Designing a minibinder against RelE

Our target was the bacterial addiction module toxin RelE.

Its sequence was: MEFKILLGEPDVSNYWSALDKKYDAGTLAGKEKSLFKKILKASNLLATNPRSKSLSTHEIKVLSNKYGFKVFQSYLENKVPSAGRMFWAYGPDKEQITILAIEPHPDMKTKAYARVKLSKFAASKKKK

The starting minibinder was: QKETSWERFFENGDLSLEDGLAVALRAYQAELERIARKAEETGDLARAREDAEFYREIFLEVLPAIFEWAASQ

Backbone model:
Amino acid sequence: MEFKILLGEPDVSNYWSALDKKYDAGTLAGKEKSLFKKILKASNLLATNPRSKSLSTHEIKVLSNKYGFKVFQSYLENKVPSAGRMFWAYGPDKEQITILAIEPHPDMKTKAYARVKLSKFAASKKKK
Amino acid sequence: QKETSWERFFENGDLSLEDGLAVALRAYQAELERIARKAEETGDLARAREDAEFYREIFLEVLPAIFEWAASQ
Repeated sequence: MEFKILLGEPDVSNYWSALDKKYDAGTLAGKEKSLFKKILKASNLLATNPRSKSLSTHEIKVLSNKYGFKVFQSYLENKVPSAGRMFWAYGPDKEQITILAIEPHPDMKTKAYARVKLSKFAASKKKK
Repeated sequence: QKETSWERFFENGDLSLEDGLAVALRAYQAELERIARKAEETGDLARAREDAEFYREIFLEVLPAIFEWAASQ
């Protein structure tokens, strides 16, 4: 079974596009290139199995309550205190996962998810 | 009572090894095809080789995770 990975609009889509453009231009280097790779790896794992141990996926109930649908968090890398985070949900259609926010450098001084702002689900496209 | 069938199916990862490998291979193939098209447009084979190595590393990092969850089923 395979999930299609969609990017939340406009913020996640724009964020990814900016990294992708830098990669294409040959100007993506250092920490940004490492982050680009981590996002690609995490997205691939998410498409195969959201419950992969490498992702450390769990529901963030405070965000689920705020937005009215189940919101999950996965890490961009294994088990480091400052690991980047992805917030995502199943849908909007069957066999889809939408990445709704990416926090590449979460502020470990606060444990609250108050600064997390989810983007919107992408418009549905035909799938054949 | 139990979870809904579609949530249990997706969350519990009732996936075959074949499905996981197919997903990873399709992603890698798509990137190699994009790299090849760009190389034909630009003539820059050194960049194409560098890009191919970058995506090969991603694929090789994904493989162990696929086998790990397949073995846990």

Every structure and binding outcome here was a computed prediction, and none was measured at the bench.

The first step was F10N+W69L, in the binder's first and third helices. After these mutations, the binder was predicted to bind much as before. The starting design could not be placed reliably on RelE, so there were no old contacts to compare. In the variant, N10 lay against target R51 and L69 against target N49, but trading away two aromatic rings brought no net gain. The starting design remained our template, the best design so far, on which the next step was built.

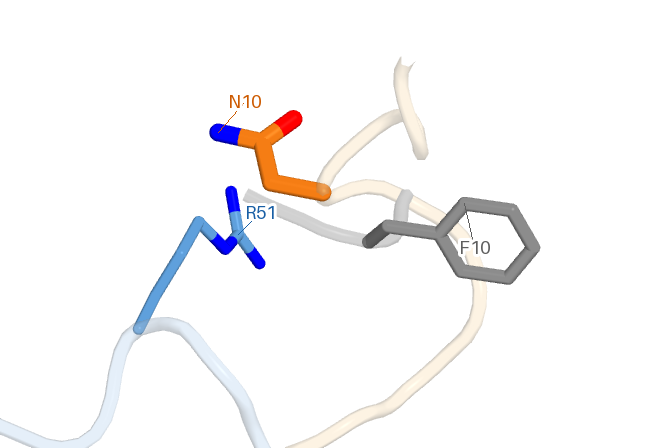
F10N beside target R51, with the old binder laid onto the new pose, the old side chain in gray, the new one in orange and the target in blue. Only one of the repeated predictions is pictured each time, with dashes for its possible hydrogen bonds; the description keeps to bonds found in a majority of the models.

Next came D51W+Y55D, both in helix 3. Incorporating them was predicted to reduce affinity. The pair put a bulky ring where an acid had been, and an acid in place of a ring one turn along. Neither design had a dependable placement, so contacts could not explain the loss, and the template stayed.

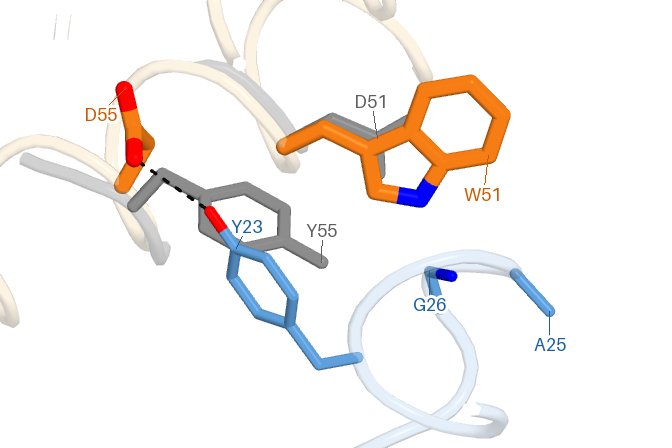
D51W+Y55D near target Y23, A25 and G26, with the old binder laid onto the new pose.

A quick look at W6Y+D19E, in helices 1 and 2, suggested no change in predicted binding. Both mutations were conservative, one keeping an aromatic ring and the other a negative charge. Where the binder sat remained uncertain, and neither was kept.

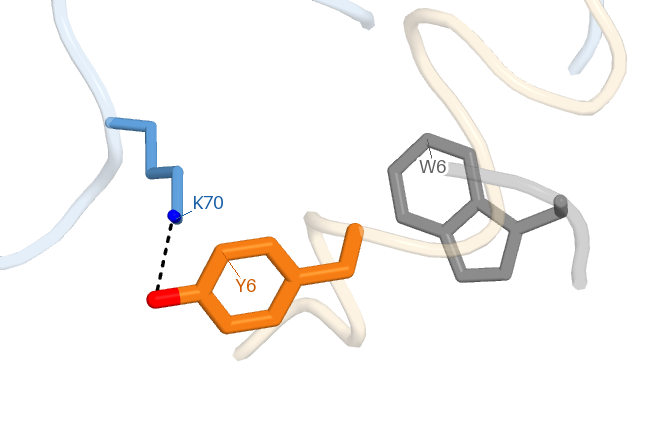
W6Y near target K70, with the old binder superimposed on the new pose.

After F9V, in helix 1, the binder was expected to bind about as well as the template. A large ring gave way to a small branched side chain, still hydrophobic, but there was no trustworthy interface to inspect before or after. F9 stayed.

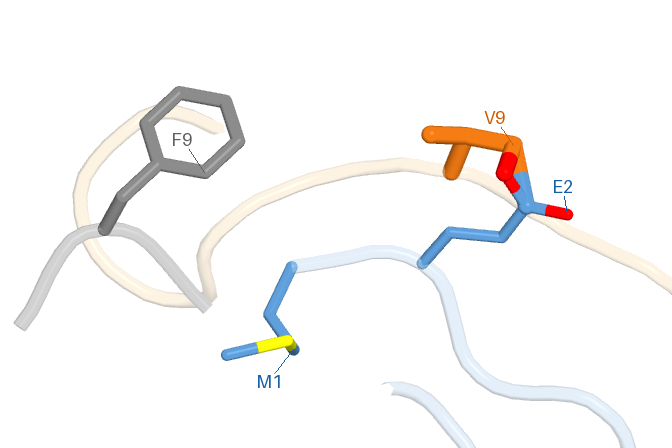
F9V near target M1 and E2, with the old binder laid onto the new pose.

Incorporating E57Q, in helix 3, did not appreciably alter the computed affinity. Glutamine preserved the shape of the glutamate while removing its charge. The binder still had no settled position on RelE, and the mutation was dropped.

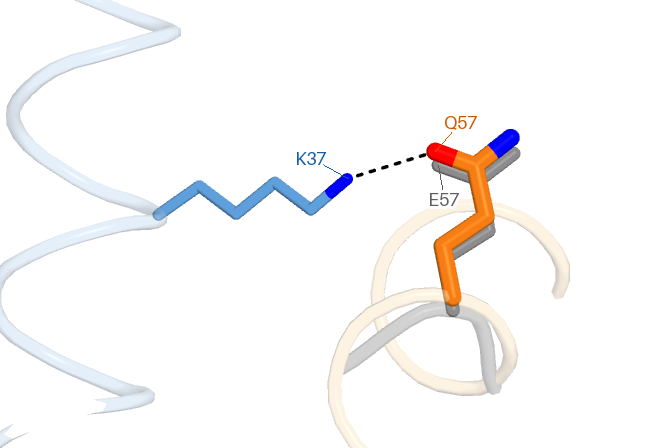
E57Q beside target K37.

The next step was F10I+G20Q, in helices 1 and 2, and it seemed to help predicted binding a great deal. The binder went from an uncertain placement to a defined one, with Q20 resting on target T48 and N49, and I10 just grazing target R51. Glutamine offered a polar side chain to a polar patch where glycine had offered none, and it may also have steadied the helix. Because the mutations arrived together, neither could take the credit alone. Both entered the template.

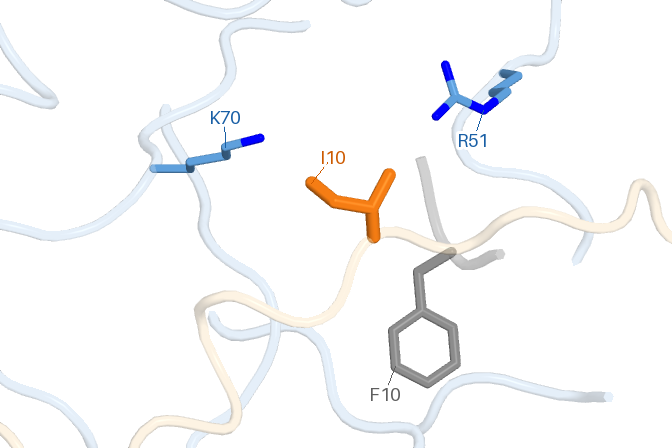
F10I near target R51 and K70, with the old binder superimposed on the new pose.

After Y55V, in helix 3, the binder was predicted to bind far more loosely. The tyrosine had leaned on target L40, and with valine the complex could no longer be modelled with confidence. Valine was probably too short to cover that hydrophobic spot, and its branching close to the backbone may have suited the helix less well. This single mutation showed that position 55 mattered, and Y55 stayed.

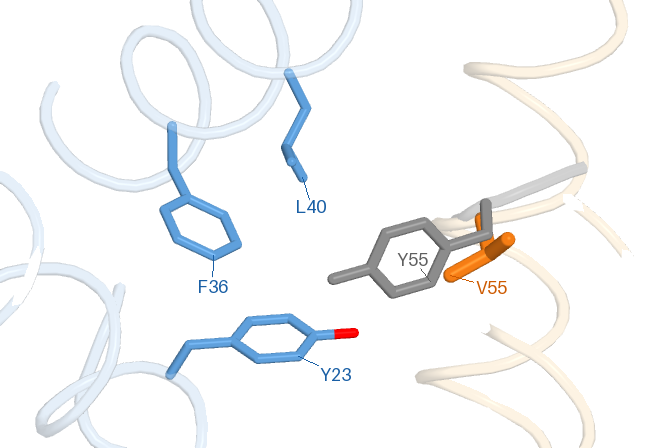
Y55V with target Y23, F36 and L40.

Incorporating E11Y+K38H, in helices 1 and 2, sharply reduced the predicted affinity. In the template, the backbone of E11 had hydrogen-bonded to target R51, and K38 to the backbone of target D24. The variant had no reliable pose. Histidine may have lacked the reach of lysine, or tyrosine may have been too bulky at position 11, but this step could not separate the two. Both were discarded.

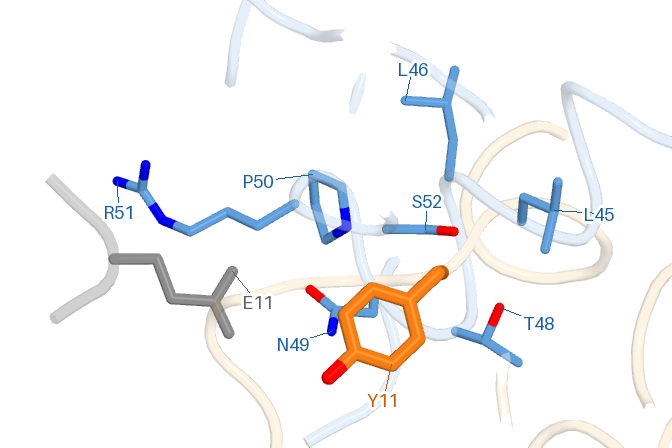
E11Y near target L45, N49, P50 and R51, with the variant laid onto the earlier design's pose.

V23A, in helix 2, looked neutral for modelled binding. The binder's valine had touched target E2, A47 and T48, and alanine kept E2 and T48 while letting go of A47. That contact apparently contributed little, but with nothing gained, the template kept V23.

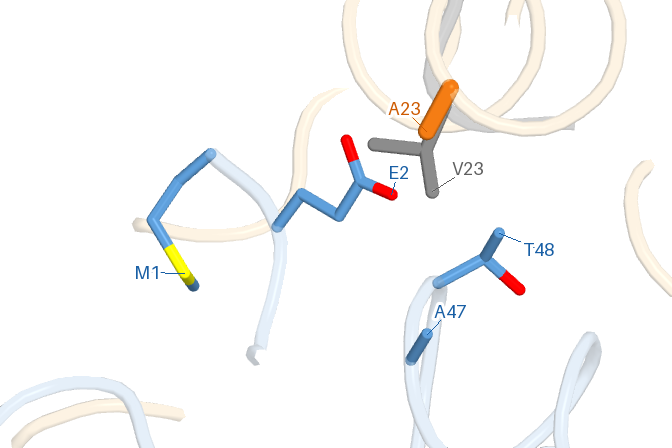
V23A with target M1, E2, A47 and T48.

After I10S+Y55Q, in helices 1 and 3, the binder was expected to bind much more weakly. I10 had brushed target R51 and Y55 had covered target L40, and with polar replacements at both positions the binder lost its defined placement. Given what Y55V had done, losing the ring was a plausible cause, although the serine may have contributed. The template was unchanged.

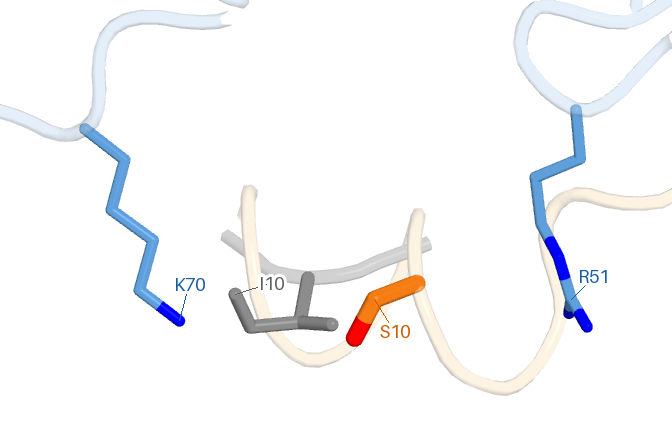
I10S near target R51 and K70.

Then came S5P+L15N, one in helix 1 and the other in the loop after it. Incorporating the pair was predicted to boost affinity. Position 5 made no lasting contact with RelE as either serine or proline. L15 had sat against target N49, whereas N15 only skimmed target M1 and N49, so the contacts did not account for the gain. A proline near the start of a helix might have helped set the backbone, but it was never tested alone. Both mutations were carried forward.

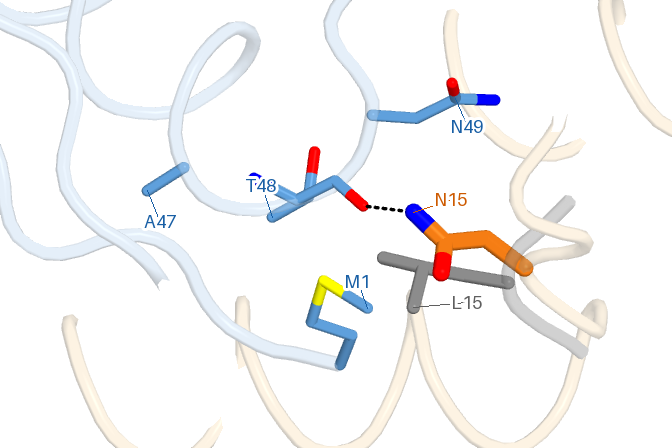
L15N with target M1, A47, T48 and N49.

A pass with E11Q+N15I, in that same helix and loop, left predicted binding about level. E11 had lightly touched target R51, and Q11 lightly touched both R51 and K70. Isoleucine replaced the glancing contacts of N15 with firmer packing against target N49. Elsewhere, binder W6 came to rest on target D93, and binder Q20 gained a hydrogen bond to target N49. The added contacts did not amount to a better design, and neither mutation was kept.

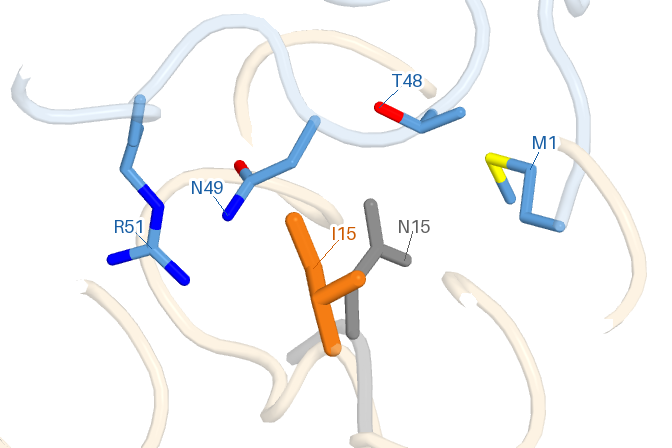
N15I with target M1, T48, N49 and R51.

After E11W+E68K, in helices 1 and 3, the binder was predicted to hold on far less tightly, and it sat differently on RelE. Position 11 exchanged its faint contact with target R51 for a backbone hydrogen bond to target N44. E68 had lain against target K53, while K68 found no steady partner. Placing a positive charge near that lysine may have caused repulsion, and the large tryptophan may have encouraged the shift. The pair was set aside.

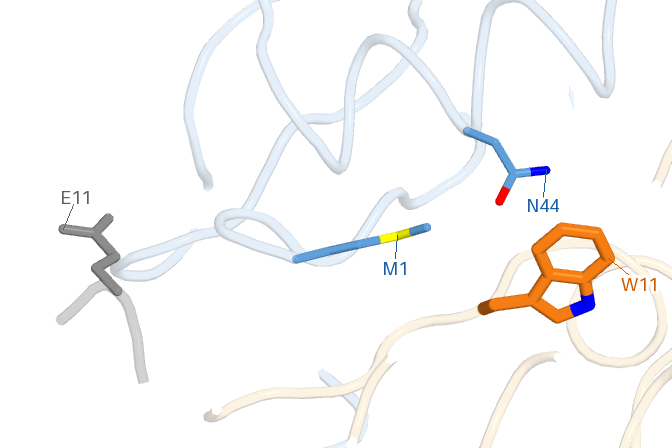
E11W near target M1 and N44, with the old binder laid onto the new pose.

Incorporating W6Y in helix 1, this time alone, left the expected affinity about the same. The tryptophan had made no consistent contact in this template. Tyrosine nestled against target K94 and E95 and hydrogen-bonded to the backbone of E95. One possible reading was that the new bond merely replaced bonds to water. W6 stayed.

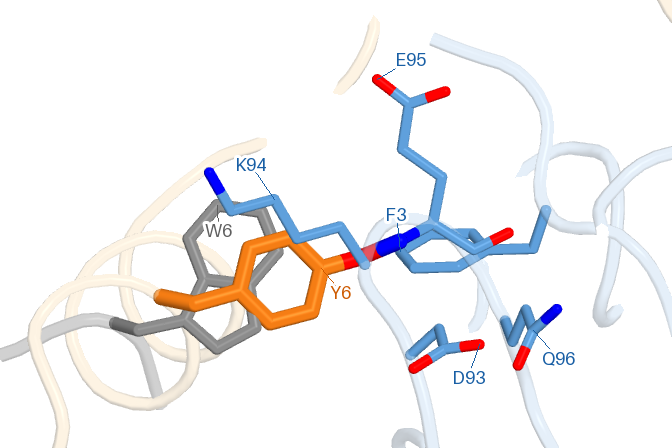
W6Y with target F3, D93, K94, E95 and Q96.

V23I, back in helix 2, seemed to make little difference to predicted binding. Isoleucine met target E2 and T48 just as valine had. Farther away, target R51 gained a hydrogen bond from the backbone of binder I10 and a salt bridge with binder D14, and binder N15 bonded to the backbone of target M1, all without clear benefit. Position 23 had now tolerated both a smaller and a larger aliphatic side chain, and the valine remained.

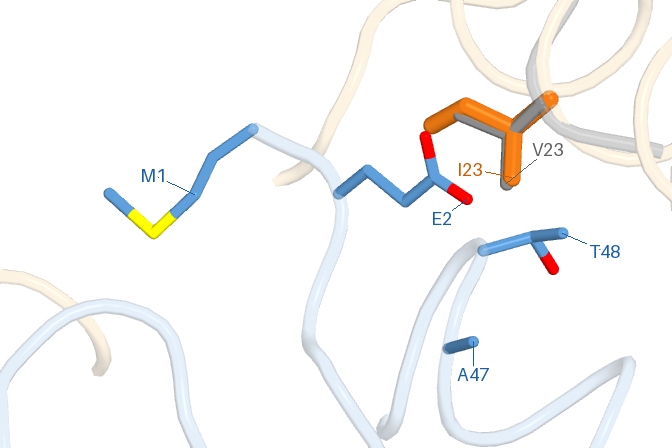
V23I with target M1, E2, A47 and T48.

After N15F, in the loop between helices 1 and 2, the binder was predicted to bind more tightly. Where asparagine had only brushed target M1 and N49, phenylalanine settled against target F3, N49 and P50. An aromatic ring is a natural partner for another ring and for proline. Leucine and isoleucine at this position had packed only against N49, so the gain probably came from reaching F3 and P50, beyond simply being hydrophobic. F15 joined the template.

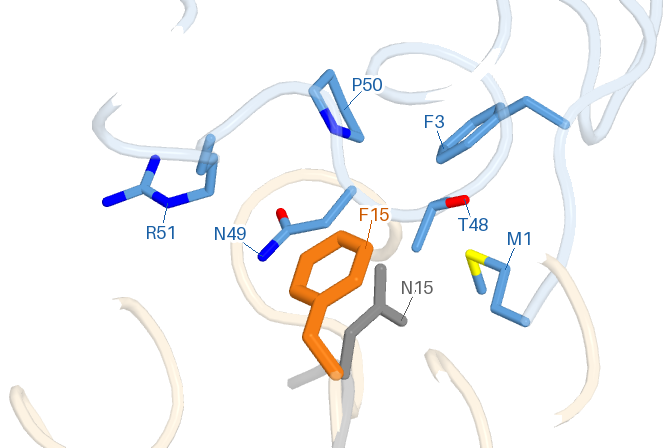
N15F with target M1, F3, T48, N49, P50 and R51.

Incorporating K38R+D51L, in helices 2 and 3, lowered the computed affinity. K38 had scarcely reached target D24, whereas R38 lay against it and formed a salt bridge. L51 still touched target Y23, but could not make the hydrogen bond that D51 had made to it. Elsewhere, salt bridges appeared from binder R34 to target D20 and from binder E61 to target K37. Meanwhile, binder R47 lost its bond to the backbone of target D24, and binder E57 and V62 lost their packing against target K37 and N44, respectively. Those losses may have outweighed the new charge pairs, though neither mutation could be blamed alone. Both were dropped.

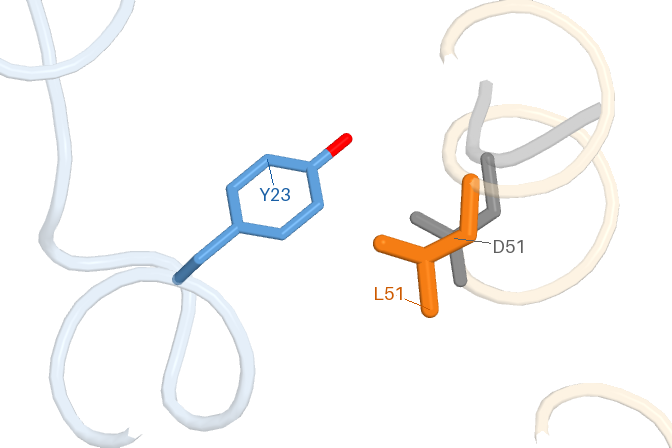
D51L beside target Y23.

The best design overall therefore carried S5P+F10I+L15F+G20Q, with position 15 having passed through asparagine on the way. It was predicted to bind far better than the starting design, through a confidently modelled interface.

Its sequence was: QKETPWERFIENGDFSLEDQLAVALRAYQAELERIARKAEETGDLARAREDAEFYREIFLEVLPAIFEWAASQ

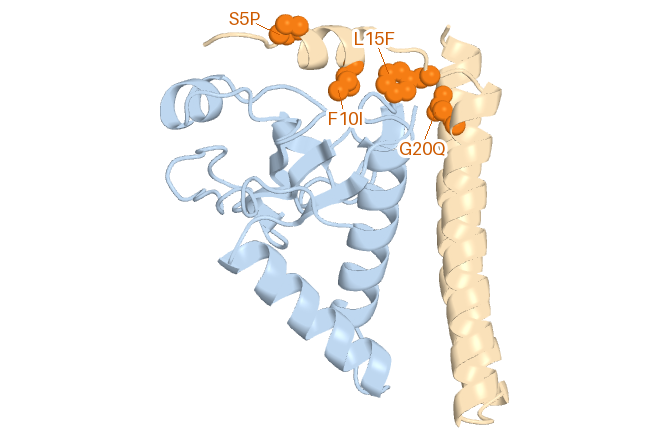
The whole final complex, with RelE in pale blue, the binder in pale orange and the side chains that differ from the start as orange spheres.

So what did RelE want from a binder? The predictions favored a hydrophobic face on helix 3, with binder F54, Y55 and I58 gathered around target L40, and binder V62, I66 and W69 continuing along target L45, T48 and N49. Of these, only Y55 was tested alone, and every design that lost its ring fared worse. Polar contacts bordered that face, with binder D51 hydrogen-bonded to target Y23, binder E57 paired with target K37, and binder E68 against target K53.

On the neighboring patch, the predictions favored an aromatic ring at binder position 15, reaching target F3 and P50. They also favored, as a pair, isoleucine at 10, which ended up against target M1, F3 and Y90, and glutamine at 20, which hydrogen-bonded to target N49. Binder position 23 accepted alanine, valine or isoleucine, and position 6 accepted tryptophan or tyrosine.

The clearest thing to avoid was a small or polar replacement for binder Y55. With less certainty, because they came in pairs, the predictions also disfavored large aromatics at binder position 11, hydrophobic replacements for D51, histidine or arginine at 38, and a positive charge at 68. Extra hydrogen bonds and salt bridges did not reliably improve predicted binding, and were a poor trade when existing contacts along helix 3 were lost.